Side-chain replacements in a minibinder against a UTRA domain-containing protein

The target was a UTRA domain-containing protein from Gammaproteobacteria.

Target sequence: MLRTRVGAPAKAAAALGLAEGDEVIKLRRLRLLNGSPVSLETTYIPPRFLPEPAELEHSLYALWQSRGIVPEDKHFLLKAVSCSDEVAELLNVPCGAPLLHIIQTSRNAQGEALEFSDILCRSDVYEFEVNG

Starting binder sequence: MEILLEEVDELVEEFIRELHKIDPDIKIKVFLDLVDGDDGDAYIPIILWFENDDDELEILQVDFVINLKKPDFKEEFRADLENVLKIYKKLKR

Structure prediction before any mutation:
């Protein structure tokens, strides 16, 4: 893990309570299940909650739990989007394919924002279930 | 179950050897959890870390859920690992 610190883009800064350009950790993750792409995730994290990005293994929440960092308040914004050419290549779907776009923010009990995640999921393999 | 885990291990080692031919400096970590019990499922997350041309961290997280009781699991797992190599070759360009 060589370099993960970037200036926060406007949407991430707003969600994290930071100014645009403030230092954040950026993680970009392509997830495969049994060899097939399922999602592309971009997560921004304030550096105080992930000071050593190399310590991240397969679960950020498991790492946080081990350090007493508890995401208690989660917010999700969901929408359908059309897949761009670049994302189509990464997810192995046709350009213009419908994707599930999930914007997730998490906060601890003190109200501090822990993450802002921009997630693009294949709609043909991903289901999001909500009980009301 | 011990013999089946050795076969999974052999396929993962072959995958790592092939991956190192593509990128000798890649950082890789493999986990193996035997998922409970009677179903015979194994959970194998494989994490690949690489830096792209923009100095951004790229993570390829490959989760496998393999039914070890399925007679053709080796052929399926090998094929899935080969597809991961193809995907990584595209990412490395």
């Amino acid at each position: 893990m060589l370099r993960t610190r970037v200036g926060a883009p406007a949407k991430a800064a707003a969600a994290l309570g930071l100014a645009e350009g403030d230092e954040v950790i950026k993680l970009r993750r392509l997830r495969l299940l049994n060899g097939s792409p399922v999602s592309l995730e971009t997560t921004y994290i304030p550096p105080r909650f992930l000071p050593e990005p190399a310590e991240l293994e397969h679960s950020l929440y498991a790492l946080w739990q081990s350090r007493g960092i508890v995401p208690e308040d989660k917010h999700f914004l969901l929408k359908a989007v059309s897949c761009s050419d670049e994302v189509a290549e990464l997810l192995n779907v046709p350009c213009g394919a419908p994707l599930l776009h999930i914007i997730q923010t998490s906060r601890n009990a003190q109200g501090e924002a822990l993450e802002f995640s921009d997630i693009l999921c294949r709609s043909d393999v991903y289901e999001f279930e909500v009980n009301g | 179950m011990e013999i089946l885990l050795e076969e999974v291990d052999e396929l993962v080692e072959e995958f790592i050897r092939e991956l190192h031919k593509i990128d000798p400096d890649i950082k890789i970590k493999v986990f193996l959890d035997l998922v409970d019990g009677d179903d015979g499922d194994a959970y194998i997350p494989i994490i690949l870390w690489f830096e792209n041309d923009d100095d951004e961290l790229e993570i390829l997280q490959v989760d496998f859920v393999i039914n070890l009781k399925k007679p053709d699991f080796k052929e399926e797992f090998r094929a899935d690992l080969e597809n991961v190599l193809k995907i990584y070759k595209k990412l490395k360009r």

Nothing here was measured, and every structure and outcome was a computed prediction.

The first mutant changed binder Leu57 to Lys, Leu60 to Phe, Phe64 to Leu and Val65 to Ser, and was predicted to underperform the starting design, which remained the incumbent. Leu57 had touched target Met1 and Thr4, whereas Lys kept only Thr4. Phe60 traded target Leu32 for Arg28, and positions 64 and 65 lost target Asn34. The binder shifted, breaking backbone hydrogen bonds from its third strand to target Leu30 and Leu32, so disturbed strand pairing was a plausible cause.

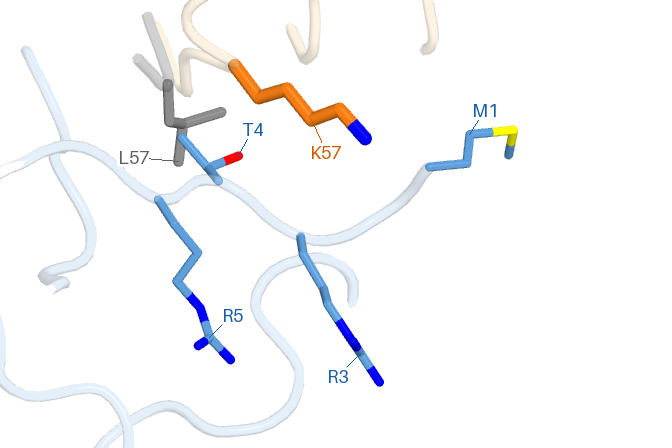
Leu57 to Lys near target Met1, Arg3 and Thr4, with the old binder overlaid on the new pose, the old side chain gray, the new one orange and target residues blue. Only one of the repeated predictions is pictured each time, with dashes for its possible hydrogen bonds; only those that persist from model to model count as bonds in the text.

With Lys27 to Leu and Ile59 to Lys, predicted association seemed to hold, and the incumbent stayed. Position 27, on the first strand, had only grazed target Met1. Lys59 kept the backbone bonds to target Arg28 and Leu30 and added a hydrogen bond to the backbone of target His58, perhaps offsetting its positive charge beside target Arg29.

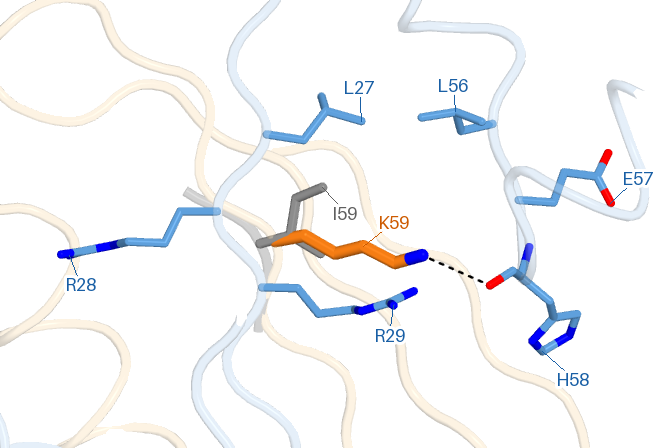
Ile59 to Lys beside target Arg28, Arg29 and His58.

Against the same baseline, Val65 to Ile with Asp80 to Gln raised predicted affinity, and this mutant became the incumbent. At the end of the third strand, Ile65 kept the backbone bond to target Asn34 and also reached target Leu33, a natural partner for a longer nonpolar side chain. Gln80, on the second helix, rested against target Asn34 as Asp had. The added hydrophobic contact may have helped, though neither replacement was tested alone.

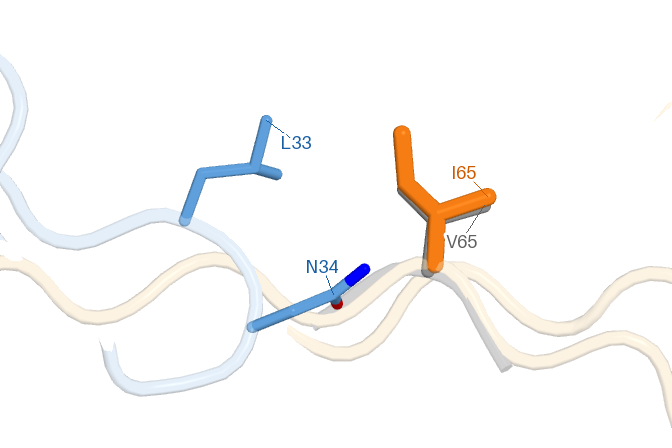
Val65 to Ile next to target Leu33 and Asn34.

When Leu57 to Tyr, Ile59 to Leu, Gln61 to Asp and Asp63 to Phe were combined, predicted binding suffered, and the mutant was dropped. Asp61 formed a salt bridge with target Arg31, and Phe63 met target Leu33. However, Tyr57 left target Leu2, Arg3 and Thr4 for Arg28, Leu59 lost the backbone bond to target Arg28, and position 61 lost target Arg29 and His58. Loosening the start of the strand may have outweighed the gains farther along.

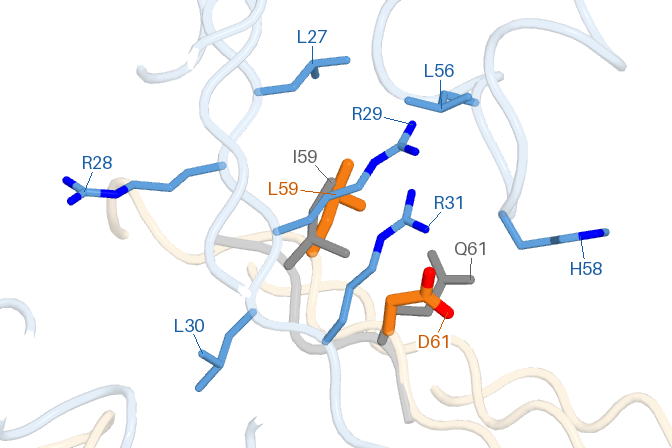
Gln61 to Asp and Ile59 to Leu along target Leu27 to Arg31.

Phe31 to Lys, Ile59 to Leu and Asp63 to Asn produced much weaker predicted binding, leaving the incumbent in place. On the first strand, Phe31 had lain against target Glu57 and His58, and Lys kept only His58. Positions 59 and 63 retained their contacts, while binder Gln61 lost its hydrogen bond to target Arg29. These modest changes did not account for so large a drop.

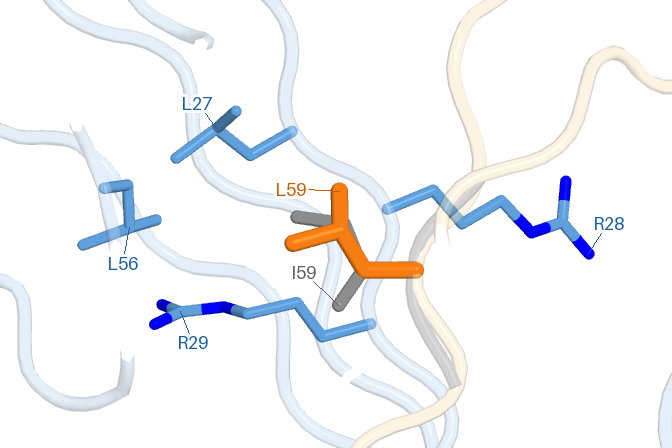
Ile59 to Leu near target Leu27, Arg28 and Arg29.

The mutant with Leu57 to Glu and Asp63 to Met was predicted to bind far worse and was discarded. Glu57 stayed near target Leu2, Arg3 and Thr4, but the strand slipped. Met63 paired with target Leu30 and Leu32 instead of Leu32 and Asn34, and binder Gln61 now paired with target Arg28. The binder's Glu56 also lost its salt bridge to target Lys26. The altered register probably fitted the target less well.

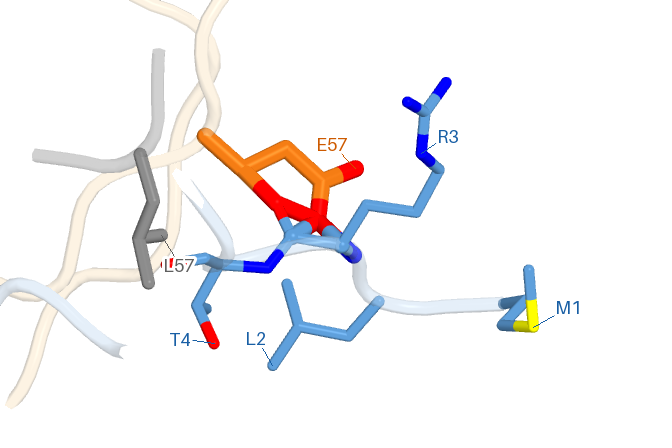
Leu57 to Glu near target Leu2, Arg3 and Thr4, with the old binder overlaid on the new pose.

With Phe31 to Leu, Phe50 to Ser and Glu51 to Tyr, the binder was predicted to underperform the incumbent, which stayed. Leu31 kept target His58 but not Glu57. On the second strand, Ser50 and Tyr51 both lost touch with target Leu2, and binder Leu57 lost its backbone bond to target Arg3. Swapping a large hydrophobic residue for serine might also have weakened the binder's own fold.

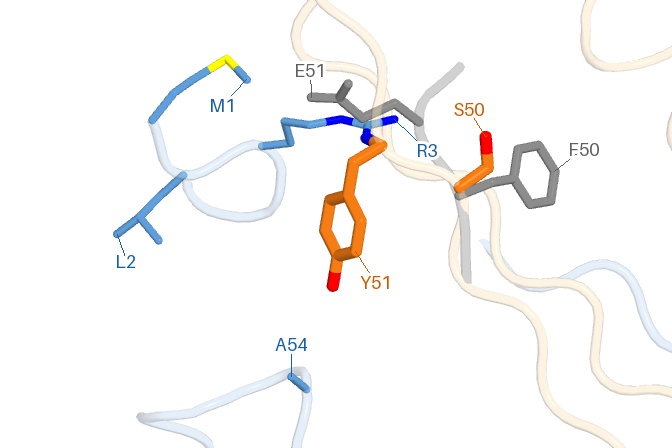
Glu51 to Tyr and Phe50 to Ser near target Met1, Leu2 and Arg3.

With Leu57 to Ile, Glu58 to Asn, Gln61 to Asp and Asp63 to Leu, modelled association seemed to improve, giving a new incumbent. Ile57 settled against target Thr4, Leu27 and Pro53, and its backbone bonded to target Arg28 in place of Arg3, extending the main strand pairing. Asn58 exchanged a salt bridge with target Arg28 for a hydrogen bond. Asp61 lay between target Arg29 and Arg31, forming a salt bridge with Arg29, and Leu63 gained nonpolar contact with target Leu33. The chemistry looked well matched, but Asp61 had also appeared in a losing mutant, so the credit belonged to the combination.

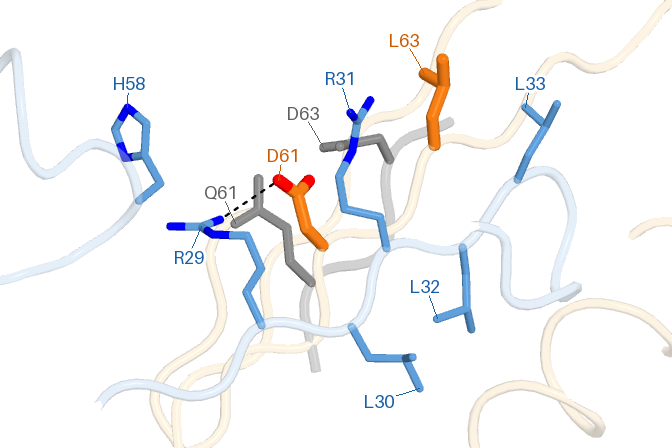
Gln61 to Asp and Asp63 to Leu along target Arg29 to Leu33.

Relative to that new baseline, Glu51 to Arg, Asp61 to His, Phe64 to Val and Ile65 to Glu lowered predicted affinity and were not kept. His61 preserved the backbone bonds but lacked the negative charge for a salt bridge with target Arg29. Glu65 lost target Leu33, the smaller Val64 only brushed target Asn34, and Arg51 drew back from target Leu2. Any of these losses could have contributed.

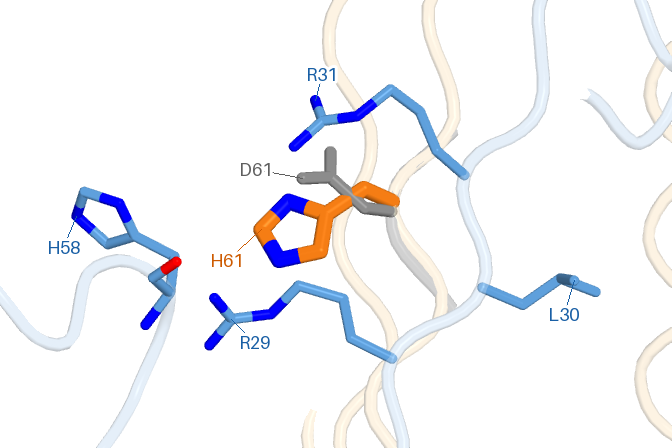
Asp61 to His beside target Arg29, Leu30 and Arg31.

When Glu51 to Arg came with Asp54 to Asn and Ile87 to Ser, predicted binding improved, and this mutant took over. Arg51 touched target Leu2 as Glu had, and Asn54, in a loop, just reached target Arg3. On the second helix, Ser87 kept target Leu32 but gave up Pro37. Meanwhile binder Leu60 regained target Leu32, binder Asn83 met target Gly35, and binder Lys90 bonded to the backbone of target Glu89. The smaller serine may have let the helix settle closer, although its effect was not isolated.

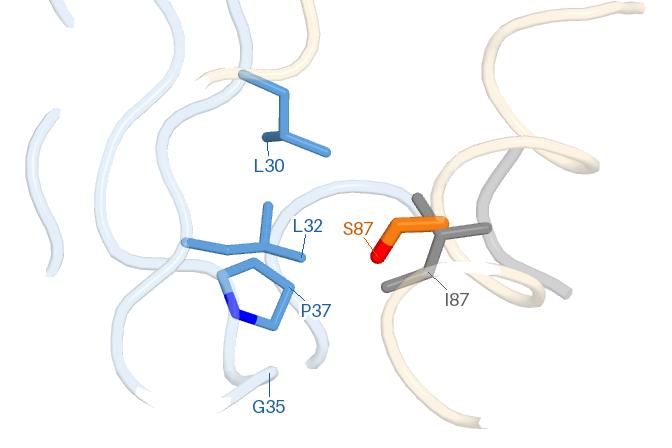
Ile87 to Ser near target Leu32, Gly35 and Pro37.

Trp49 to Val, Ile57 to Phe and Asp61 to Gln gave weaker predicted binding and were set aside. From the second strand, Trp49 had covered target Ala54 and Glu57 and hydrogen bonded to the backbone of target Leu56, which the much shorter Val barely reached. Neutral Gln61 replaced salt bridges to target Arg29 and Arg31 with a hydrogen bond to Arg31. Since Phe57 kept the contacts of Ile, the other two replacements were the likelier causes.

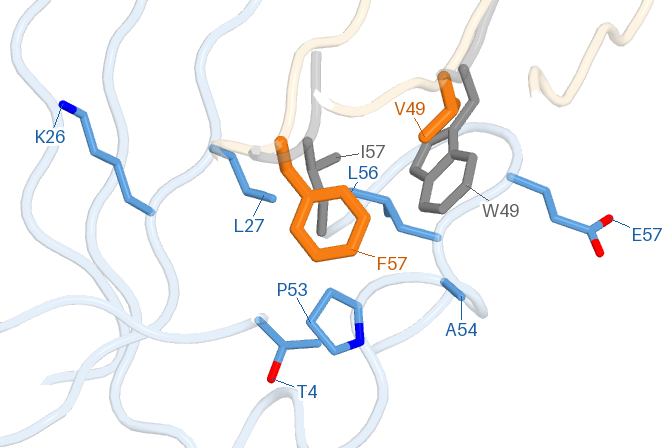
Ile57 to Phe and Trp49 to Val near target Leu27, Pro53, Ala54 and Leu56.

The mutant with Glu7 to Lys, Asn83 to Gly and Leu91 to Met was predicted to bind about as well as the incumbent, which was retained. Position 7 made no lasting target contact with either side chain. Gly83 largely let go of target Gly35, while the flexible Met91 kept target Leu30 and Leu90 and added Arg28 and Leu40. The loss and gain may have cancelled, or neither mattered much.

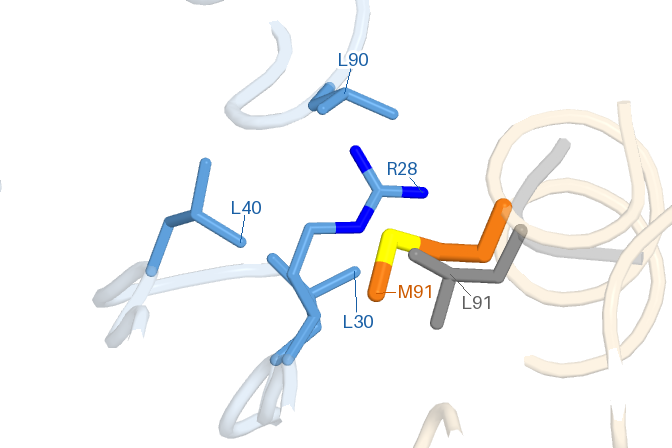
Leu91 to Met among target Arg28, Leu30, Leu40 and Leu90.

Carrying Arg51 to Leu, Ile59 to Thr and Val62 to Phe, the binder fell far below the incumbent in the prediction, and none was adopted. All three positions kept their target partners: Leu2 for position 51, Arg28 to Leu30 for position 59, and Leu32 for position 62. The only contact lost was between binder Ile65 and target Leu33, which left the size of the drop unexplained.

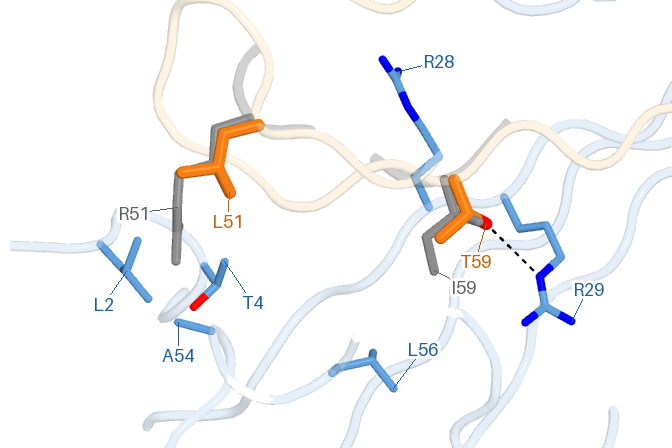
Ile59 to Thr and Arg51 to Leu near target Leu2, Arg28 and Arg29.

With Arg51 to Tyr, Glu56 to His, Ile57 to Val and Leu91 to Phe, predicted association seemed to deteriorate sharply, so the incumbent stood. The binder moved on the target. Val57 abandoned target Thr4, Leu27 and Pro53, along with the backbone bond to Arg28, for Ser59 and Leu60. Tyr51 moved to target Glu57 and His58, and His56 to target Leu50 and Leu63. Phe91 gained neighbours, but these apparently did not make up for displacing the strand.

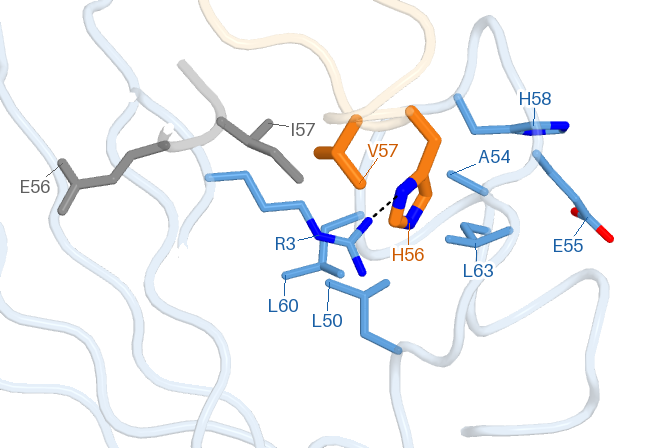
Ile57 to Val and Glu56 to His near target Leu50, Leu60 and Leu63, with the old binder overlaid on the new pose.

Taking the incumbent as the baseline, Arg51 to Thr, Glu56 to Asp and Leu60 to Tyr lowered computed affinity and were rejected. Asp56 gained a salt bridge with target Arg28 but sat near the like-charged target Glu86. Thr51 lost target Leu2, and Tyr60 kept target Leu30 without Leu32, a contact Phe60 had also lost. Binder Ile57 gave up target Leu27 and its backbone bond to Arg28, possibly costing more than the salt bridge returned.

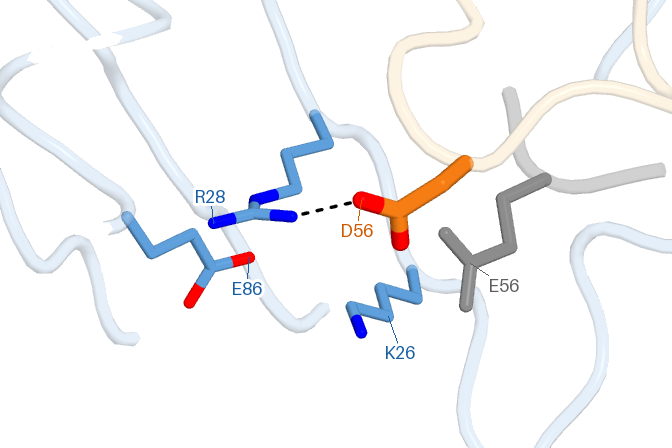
Glu56 to Asp near target Lys26, Arg28 and Glu86, with the old binder overlaid on the new pose.

As for Ile47 to Asn with Asp55 to Gly, predicted binding was essentially unaffected, and the incumbent stayed. Ile47, on the second strand, had rested against target His58, and Asp55, at the start of the third, against target Leu2. Both new residues only skimmed the target, suggesting that those contacts contributed little.

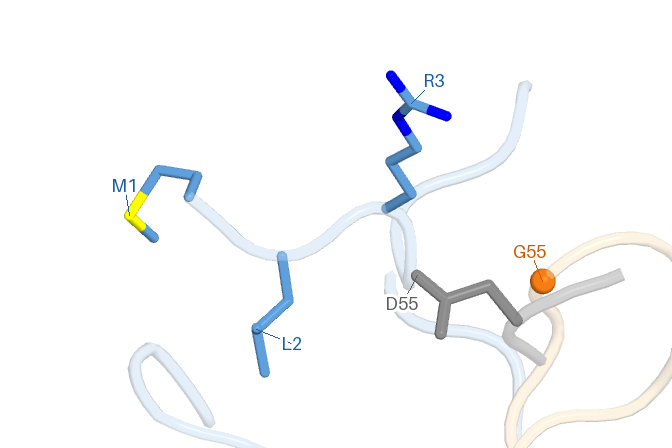
Asp55 to Gly beside target Met1, Leu2 and Arg3.

Arg51 to Glu, Glu56 to Met, Leu60 to Lys and Arg93 to Phe produced far weaker predicted binding and were discarded. No reliable placement of the binder emerged, so only the old contacts could be read. Leu60 had sat against target Leu30 and Leu32, an unfavorable setting for a charged lysine, and Phe could not reproduce the salt bridge from Arg93 to target Glu89. Both were plausible causes. Glu56 had hardly engaged the target, and Glu51 had been present in earlier incumbents.

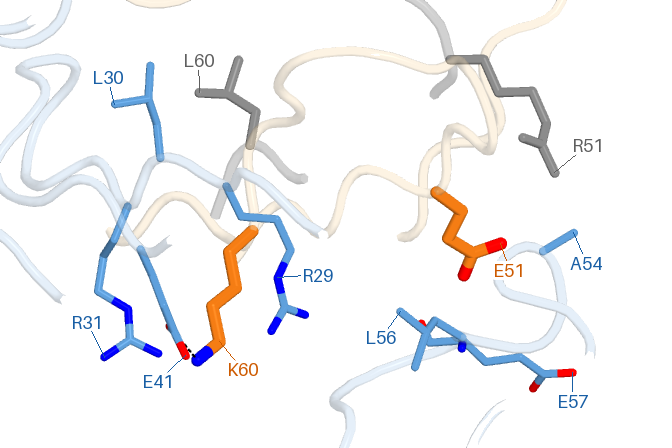
Leu60 to Lys and Arg51 to Glu, shown with target Arg29, Leu30, Arg31 and Glu57.

The mutant with Ile59 to Phe and Phe64 to Tyr was predicted to bind about as well as the incumbent and did not replace it. Phe59 kept its backbone bonds and its contact with target Arg29, and the ring also reached target Leu27, Leu56 and His58. Tyr64 drew away from target Asn34, and binder Lys27 lost its bond to the backbone of target Ala54. There was evidently room for a ring at position 59, though the pair brought no net gain.

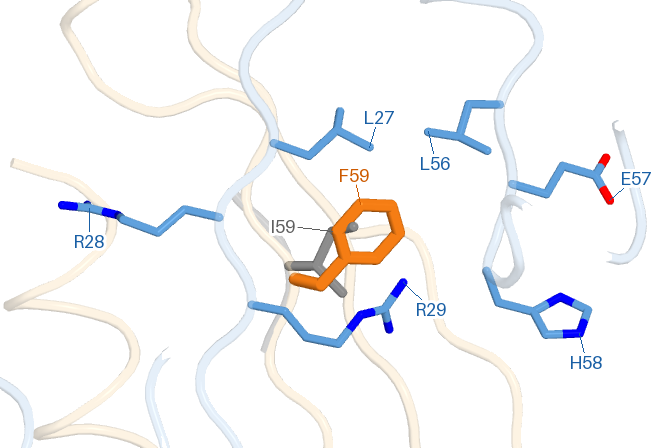
Ile59 to Phe among target Leu27, Arg29, Leu56 and His58.

The best design overall carried Glu51 to Arg, Asp54 to Asn, Leu57 to Ile, Glu58 to Asn, Gln61 to Asp, Asp63 to Leu, Val65 to Ile, Asp80 to Gln and Ile87 to Ser. It was predicted to bind far better than the start, with a confidently modelled interface.

Final binder sequence: MEILLEEVDELVEEFIRELHKIDPDIKIKVFLDLVDGDDGDAYIPIILWFRNDNDEINILDVLFIINLKKPDFKEEFRAQLENVLKSYKKLKR

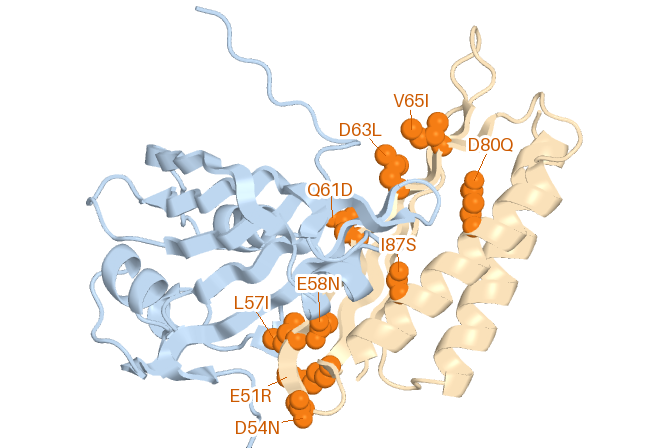
The final complex, with the target pale blue, the binder pale orange and side chains that differ from the start as orange spheres.

Above all, the predictions favored a binder strand, positions 57 to 65, paired backbone to backbone with target Arg28, Leu30, Leu32 and Asn34. Along it they favored Ile57 against target Leu27 and Pro53, an acidic residue at 61 between target Arg29 and Arg31, Leu60 and Val62 over target Leu32, and aliphatic side chains at 63 and 65 against target Leu33. Position 59 accepted Ile, Lys or Phe, whereas Leu and Thr appeared only in losing mutants. Around the strand, the favored design kept a large aromatic at 49 near target Ala54 and Leu56, a small residue at 87, a hydrophobic one at 91 against target Leu30 and Leu90, and Arg93 by target Glu89.

The predictions disfavored mutants that shifted the strand, put a charge at 57, 60 or 65, placed a ring at 60 or 62, removed the acid at 61 once it was established, or stripped the rings from 31, 49 or 64. Because every mutant carried several replacements, these preferences were inferences from combinations.